# Fitting a minibinder to a bacterial nucleotidyltransferase

The starting design was an 80-residue minibinder, with strands and loops lying against a bacterial nucleotidyltransferase.

Target: MTQGLRRLGAPRPVAVCAGPGGVPATISRARVEAVREEWVVEDRWWTGEPVRRRYFELVLADGRDVVVFRELEERRWYEQRG

Starting design: EIRIVSMDGNTLILEVDGFEISVDLTSTDKNSSVEQDEDNPNIYVFRTRRKSGGKTYYIAILFEVDDDEIRVYDPRVTVQ

Backbone model:
């Protein structure tokens, strides 16, 4: 059981330059070609201090398809690891 | 509307908005992730996106792992 849960899916910090409306324009240095999807989730709802994350599924100029997010109270961006 | 129908090991059968889906709490891909809680290391959140009927379902499942046993709490869903 725990073997499949070892260090799974820990988000990796990533450098994002955001444009108008907070929408990512570059990821690490790759330009964003398209936003496939944007959505908001609630995190830590089981606590007394829930937070919200804004997610983006992006197509980069180099052809990669990545998912990134930022907590609305923080300025740091993370890449979701699959 | 979401609920757990059954659990077998790491696999859950969920009923979501009148249809069933199967999820593996340890499986990750572009649509799924598992994160360990920073404050309580036995707590994890599994998230997945599923598209059905022109809608996207964003599913989150809180679970606890203790000595190789999984305890699953009430799941959440948001629909777009």
């Amino acid at each position: 059981m725990t073997q499949g849960l070892r260090r799974l899916g820990a988000p990796r910090p990533v450098a994002v330059c955001a444009g108008p409306g907070g929408v990512p324009a570059t990821i690490s240095r790759a330009r964003v070609e398209a936003v496939r999807e944007e959505w908001v989730v609630e995190d830590r709802w089981w606590t007394g201090e829930p937070v919200r994350r804004r997610y983006f599924e992006l197509v980069l100029a180099d052809g990669r398809d990545v998912v990134v997010f930022r907590e609305l109270e923080e300025r740091r961006w993370y890449e979701q690891r699959g | 509307e979401i609920r757990i129908v059954s659990m077998d090991g790491n696999t859950l059968i969920l009923e979501v908005d009148g249809f069933e889906i199967s999820v593996d709490l340890t499986s990750t891909d572009k649509n799924s992730s598992v994160e360990q809680d920073e404050d309580n290391p036995n707590i994890y959140v599994f998230r997945t996106r599923r598209k059905s009927g022109g809608k996207t379902y964003y599913i989150a499942i809180l679970f606890e792992v203790d000595d190789d046993e999984i305890r699953v709490y009430d799941p959440r869903v948001t629909v777009q």

The binder's T26, Y44, F63 and V65 gathered around the target's L5, while its V45, A60, L62 and R76 met the target's helical W45 and W46. Salt bridges joined binder residues K30, E35, R47, R49, K51 and R76 to the target's strands.

All structures and outcomes here were computed, not measured in an assay. Each step mutated the incumbent, the best design so far, and its mutations were carried forward only if the variant was predicted to be better.

## The target's N-terminus and charged strands

Step 1 changed V to I at position 65 and D to K at position 68, which reduced predicted affinity. The binder's V65 had rested against the target's T2 and L5, and its D68 had hydrogen-bonded to T2. Neither replacement kept a steady contact. Lysine cannot accept a side-chain hydrogen bond as aspartate can, which may have contributed.

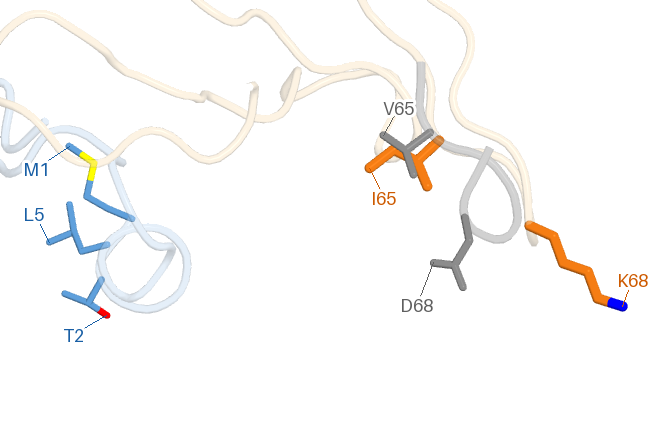
V to I at position 65 and D to K at position 68 near target M1, T2 and L5, with old side chains gray, new ones orange and target residues blue. In every panel, a dashed line is a polar contact in that particular model; a bond that most other predictions lack is treated as absent in the text.

Step 2 swapped R to D at position 47 and D to M at position 68, leaving a much weaker predicted binder. The binder's R47 had formed a salt bridge with the target's D43, so an aspartate there probably faced repulsion. Methionine also removed the group that bonded to target T2. The model could not place this variant reliably.

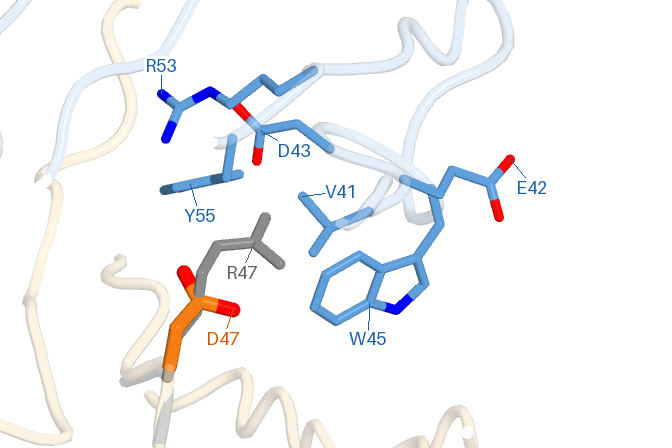
R to D at position 47, overlaid on the earlier pose, near target E42, D43 and R53.

In step 3, the model indicated that I to F at position 21 and Q to S at position 36 strengthened the interface. The binder's Q36 had only grazed the target's R7, and neither new strand residue made steady contact. Elsewhere, the binder's Q80 reached the target's W39, but the contacts offered no clear explanation. This variant became the incumbent.

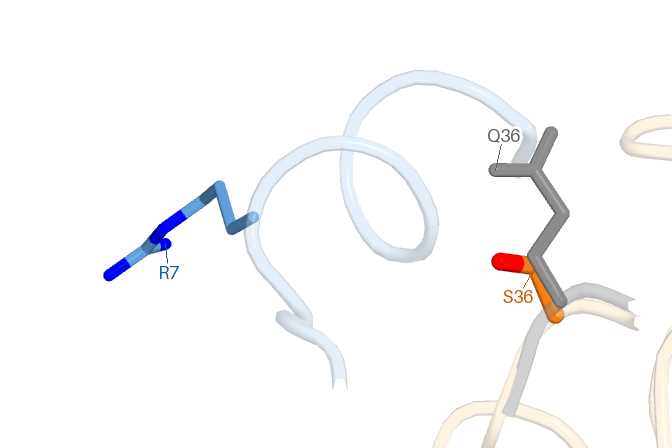
Q to S at position 36, near target R7.

Step 4's variant, bearing E to D at position 35, R to F at 49, L to I at 62 and I to L at 70, fell far below the incumbent in prediction. Its placement was uncertain. The binder's E35 had paired with target R53, and its R49 with target E37 and E57. A shorter acid and an uncharged ring plausibly disrupted those bridges, though the other mutations altered side chains touching target W46 and M1.

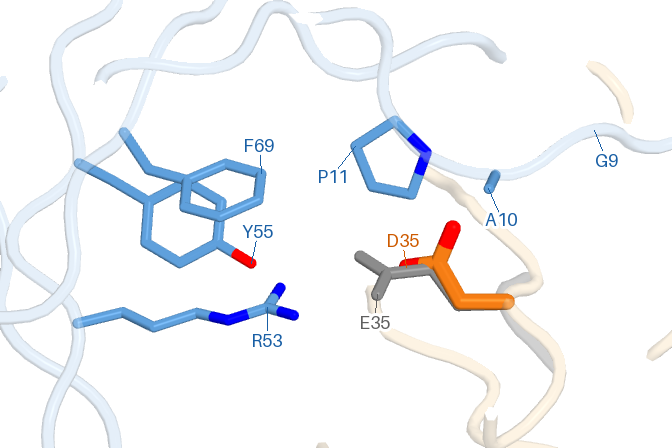
E to D at position 35, overlaid on the earlier pose, near target P11, R53 and Y55.

## Around the target's W45 and W46

Step 5 modified the binder through Y to W at position 44 and A to Q at position 60, and predicted affinity fell sharply. The old strand residues had touched the target's L5 and W45, respectively. Both replacements were larger, but without a dependable model of the complex, neither could be blamed.

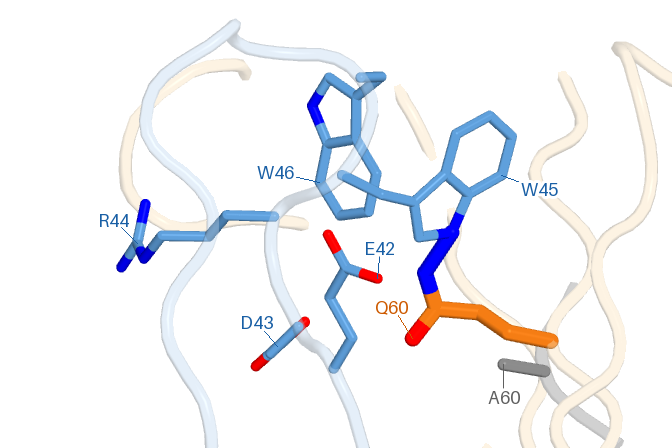
A to Q at position 60, near target E42, W45 and W46.

Once step 6 introduced E to M at position 35, R to F at 49, F to Y at 63 and D to E at 74, predicted binding became much weaker. No arrangement was convincing. The first two mutations removed the charges that paired with target R53, E37 and E57, a likely cost, while tyrosine added a hydroxyl to the ring beside target L5.

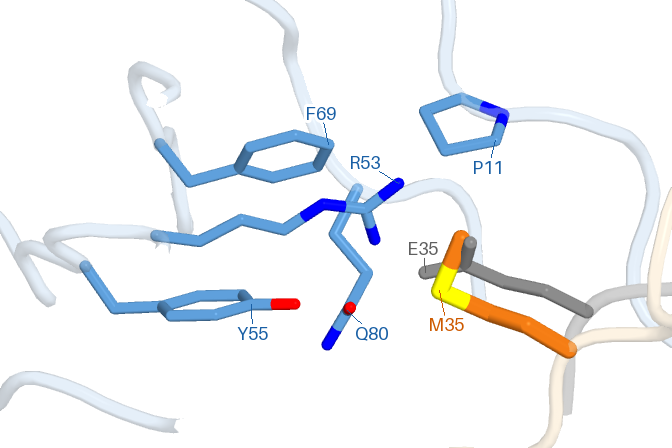
E to M at position 35, near target P11, R53 and Y55.

Step 7's substitutions, A to Q at position 60 and D to G at position 74, greatly reduced predicted affinity. The binder's Q60 still touched target W45 and added a hydrogen bond to the backbone of target E42, while the binder's R47 lost its own bond to that backbone. Position 74 only brushed W45 before and after. Flexible glycine may have loosened its strand.

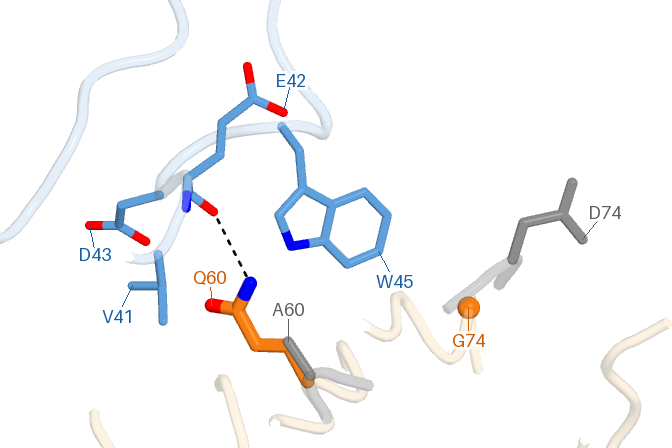
A to Q at position 60 and D to G at position 74, near target E42 and W45.

Step 8 swapped N to D at position 10 and A to Q at position 60, giving a far weaker predicted binder. The binder's N10, in a loop, had lain against the target's M1. A charge may be unwelcome there, but the modelled complex was too uncertain to tell.

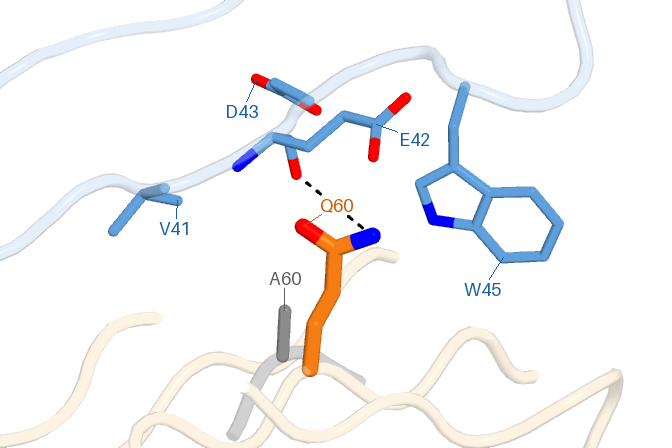
A to Q at position 60, near target V41, E42 and W45.

In step 9, the model indicated that L to W at position 62 and R to Y at position 76 greatly weakened the interface. The binder's L62 had nestled against target W46, and its R76 had lain along target W45 while pairing with E42. No reliable placement emerged. Tyrosine could not keep the salt bridge, and tryptophan may have crowded the site.

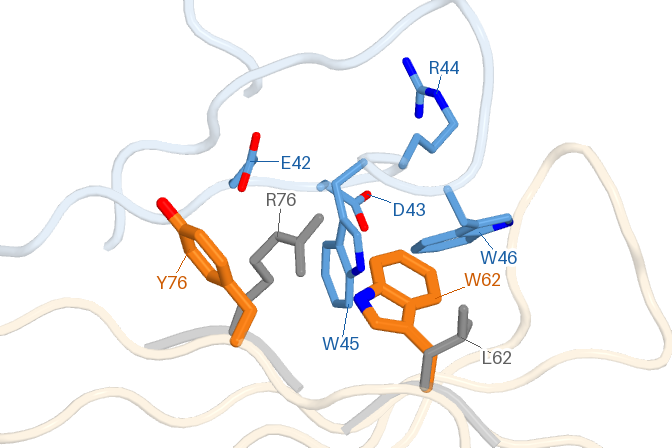
L to W at position 62 and R to Y at position 76, overlaid on the earlier pose, near target E42, W45 and W46.

## The position 30 loop and the binder's strands

Step 10's variant, bearing K to L at position 30 and A to Q at position 60, outperformed the incumbent in prediction and replaced it. The binder's K30 had lost its original salt bridges by this stage. Leucine settled against the target's E57, D65, V66 and V67, and its backbone hydrogen-bonded to target Q80. The binder's Q60 touched target V41 and W45 and took over the bond to E42's backbone from binder R47.

Because Q60 had also appeared in three much poorer variants, leucine's nonpolar fit was an attractive explanation, although neither mutation was tested alone.

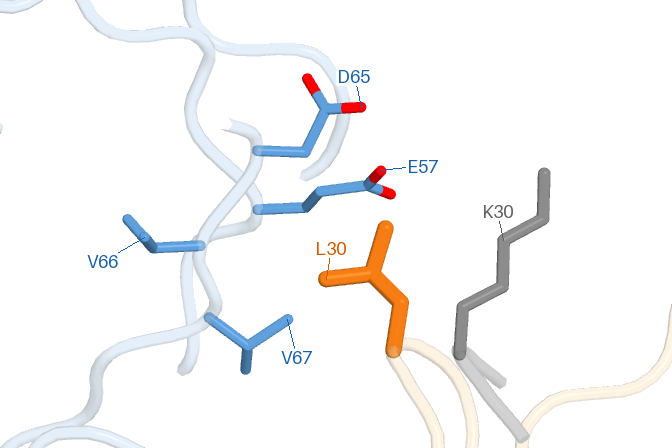
K to L at position 30, near target E57, D65, V66 and V67.

Step 11 modified the binder through R to E at position 3, D to Y at 37, R to Q at 47 and I to V at 61, and predicted affinity dropped steeply. Positions 3 and 61 had made no steady target contact, while the binder's D37 had touched target W46. Losing the charge that paired with target D43 was one plausible cause, though the variant's position remained unresolved.

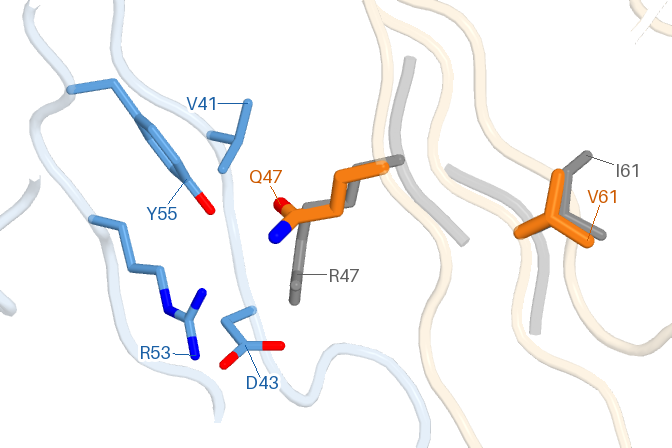
R to Q at position 47 and I to V at position 61, overlaid on the earlier pose, near target D43 and R53.

Once step 12 introduced Y to W at position 44 and P to A at position 75, predicted binding became weaker. Tryptophan touched the target's L5 as tyrosine had, and position 75 stayed out of steady contact. The binder's D68 even gained a salt bridge with target R6, so the contacts did not explain the decline.

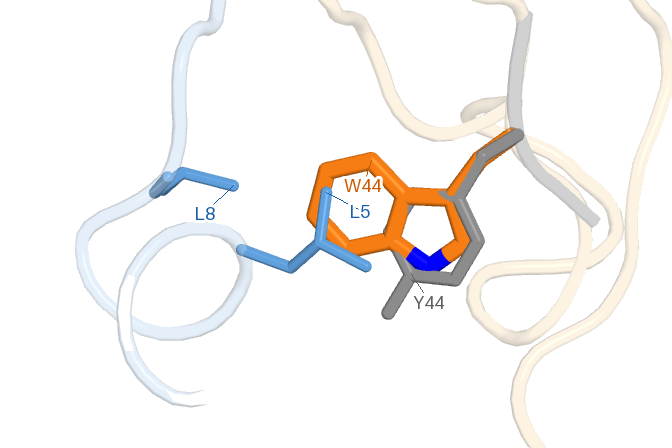
Y to W at position 44, near target L5 and L8.

Step 13's substitutions, V to E at position 45 and R to K at position 49, sharply reduced predicted affinity. The binder shifted, and both positions lost their contacts. Glutamate put a charge where valine had met the target's W45 and W46, probably a poor match for those rings. Lysine preserved arginine's charge, yet the bridges to target E37 and E57 disappeared.

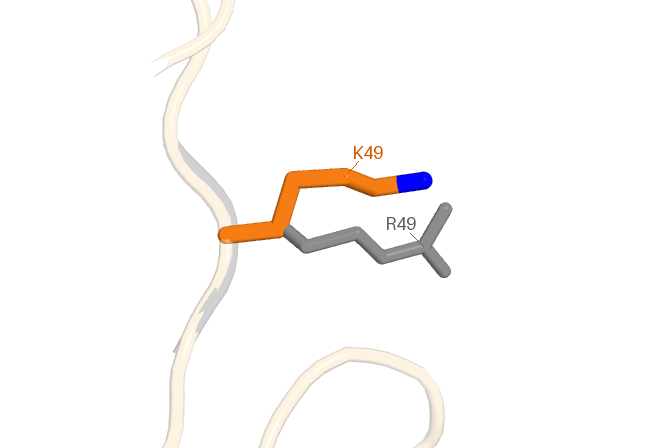
R to K at position 49, with the old binder overlaid on the new pose and no target residue close enough to draw.

Step 14 swapped L to Y at position 25, D to E at 29, L to F at 30 and F to A at 63, leaving a much weaker predicted binder. The model found no trustworthy fit. The first two positions had scarcely met the target. Phenylalanine may have fitted poorly against target V66 and V67, while alanine removed a ring that had covered target L5.

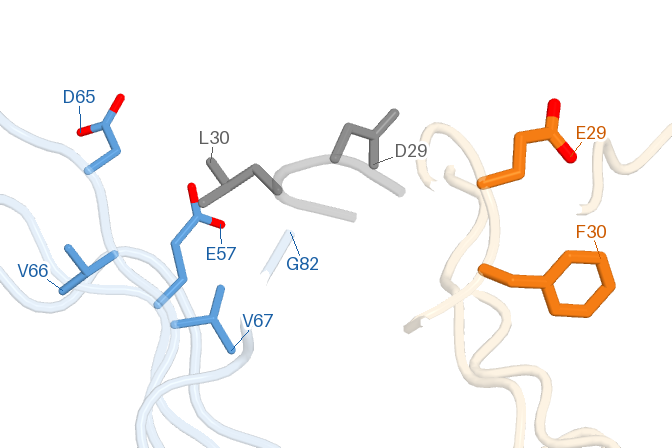
D to E at position 29 and L to F at position 30, overlaid on the earlier pose, near target D65, V66 and V67.

In step 15, the model indicated that R to P at position 76 and T to I at position 78 severely weakened the interface. The binder's T78 had only skimmed target V40. Proline removed the side chain that engaged target E42 and W45, and, lacking a backbone NH, may have disturbed the strand. The docking was uncertain.

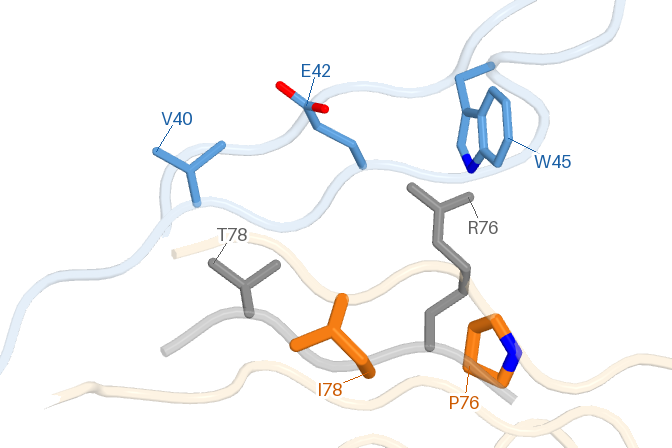
R to P at position 76 and T to I at position 78, near target V40, E42 and W45.

Step 16's variant, bearing I to V at position 61 and D to G at position 74, was predicted to underperform the incumbent by a wide margin. Position 61 had no steady target contact either way. The binder's D74 had by now been lying against target W45 and hydrogen-bonding to it through the backbone, whereas glycine only grazed it. As in step 7, added flexibility was a possible cause.

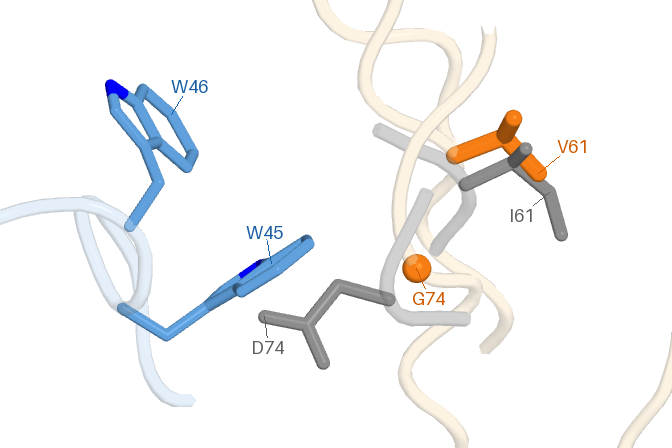
I to V at position 61 and D to G at position 74, near target W45 and W46.

Step 17 modified the binder through L to M at position 30 and N to R at position 31, and predicted affinity fell heavily. Methionine was nonpolar but unbranched, and perhaps suited target V66 and V67 less well than leucine. Arginine added bulk and charge where asparagine had brushed target Q80. With no credible placement, the cause stayed open.

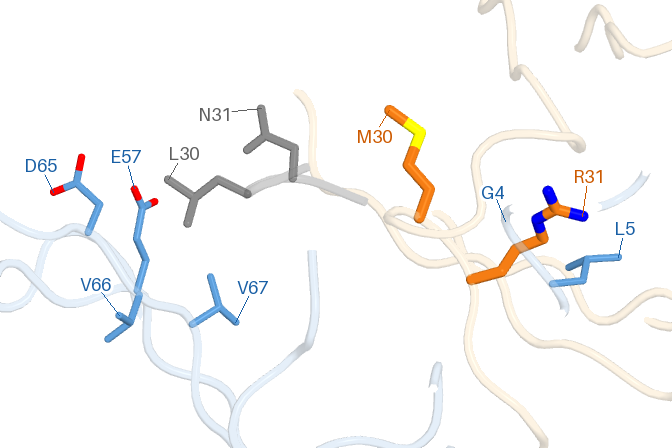
L to M at position 30 and N to R at position 31, overlaid on the earlier pose, near target D65, V66 and V67.

## The target's L5 patch and R53

Once step 18 introduced N to M at position 10, L to A at 12, Y to W at 44 and P to A at 75, predicted binding became tighter. This variant became the incumbent. The binder's N10 had hardly reached target M1, whereas methionine lay against target T2 and L5. The binder's W44 kept contact with L5, and positions 12 and 75 made no steady target contact.

The last two mutations had lowered predicted affinity on the same incumbent in step 12, so adding the first two made the difference. Methionine's nonpolar reach offered a likely reason, though its effect was not separated from alanine's at position 12.

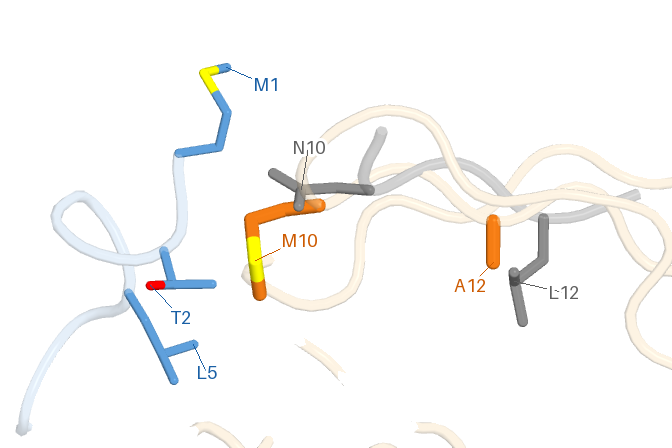
N to M at position 10 and L to A at position 12, near target M1, T2 and L5.

Step 19's substitutions, T to F at position 26, T to S at 28, E to A at 35 and R to Q at 47, greatly reduced predicted affinity. The binder's F26 still touched target L5, and its S28 met target G82. However, the salt bridges to target R53 and D43 vanished, as did two backbone bonds to target Q80. New contacts, including hydrogen bonds from binder Q47 to target Y55 and Q80, apparently did not compensate.

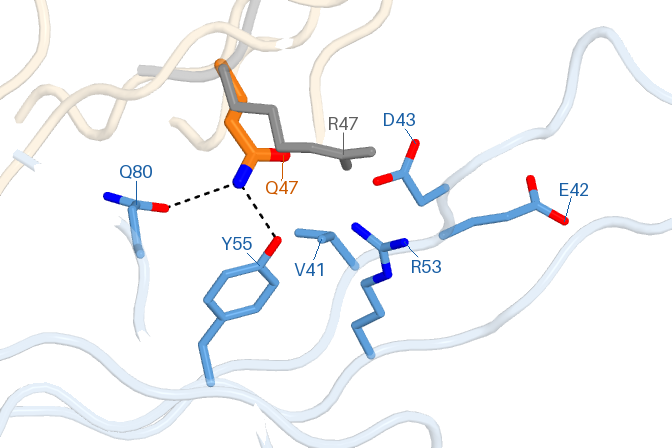
R to Q at position 47, near target D43, R53, Y55 and Q80.

## The complex as a whole

The best design came from step 18. It carried the mutations of steps 3, 10 and 18, and its confidently modelled interface was predicted to be far better than the starting one.

Final design: EIRIVSMDGMTAILEVDGFEFSVDLTSTDLNSSVESDEDNPNIWVFRTRRKSGGKTYYIQILFEVDDDEIRVYDARVTVQ

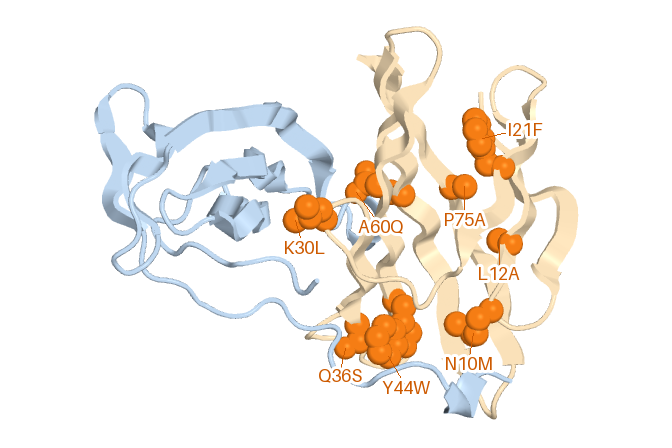
The final complex, with the target pale blue, the binder pale orange and side chains differing from the start shown as orange spheres.

## What this target wants

The predictions favored nonpolar side chains around the target's L5, supplied by binder M10, W44 and F63, with binder V65 and D68 beside target T2. They favored leucine at binder position 30 against target V66 and V67, with the loop's backbone bonding to target Q80. The target's W45 and W46 were met by compact binder V45 and L62, alongside Q60, D74 and R76. Binder Q60 and W44 appeared in both better and worse variants, so their value was uncertain.

The predictions also favored keeping the charge pairs: binder E35 with target R53, R47 with D43, R49 with E37 and E57, and R76 with E42. Every variant altering one of these binder residues fared far worse, even when the charge was preserved. Mutations always came in groups, so individual blame remains an inference. On that evidence, the predictions argued against breaking those pairs, placing an acid at binder position 45, replacing its L30, or putting glycine at 74 or proline at 76.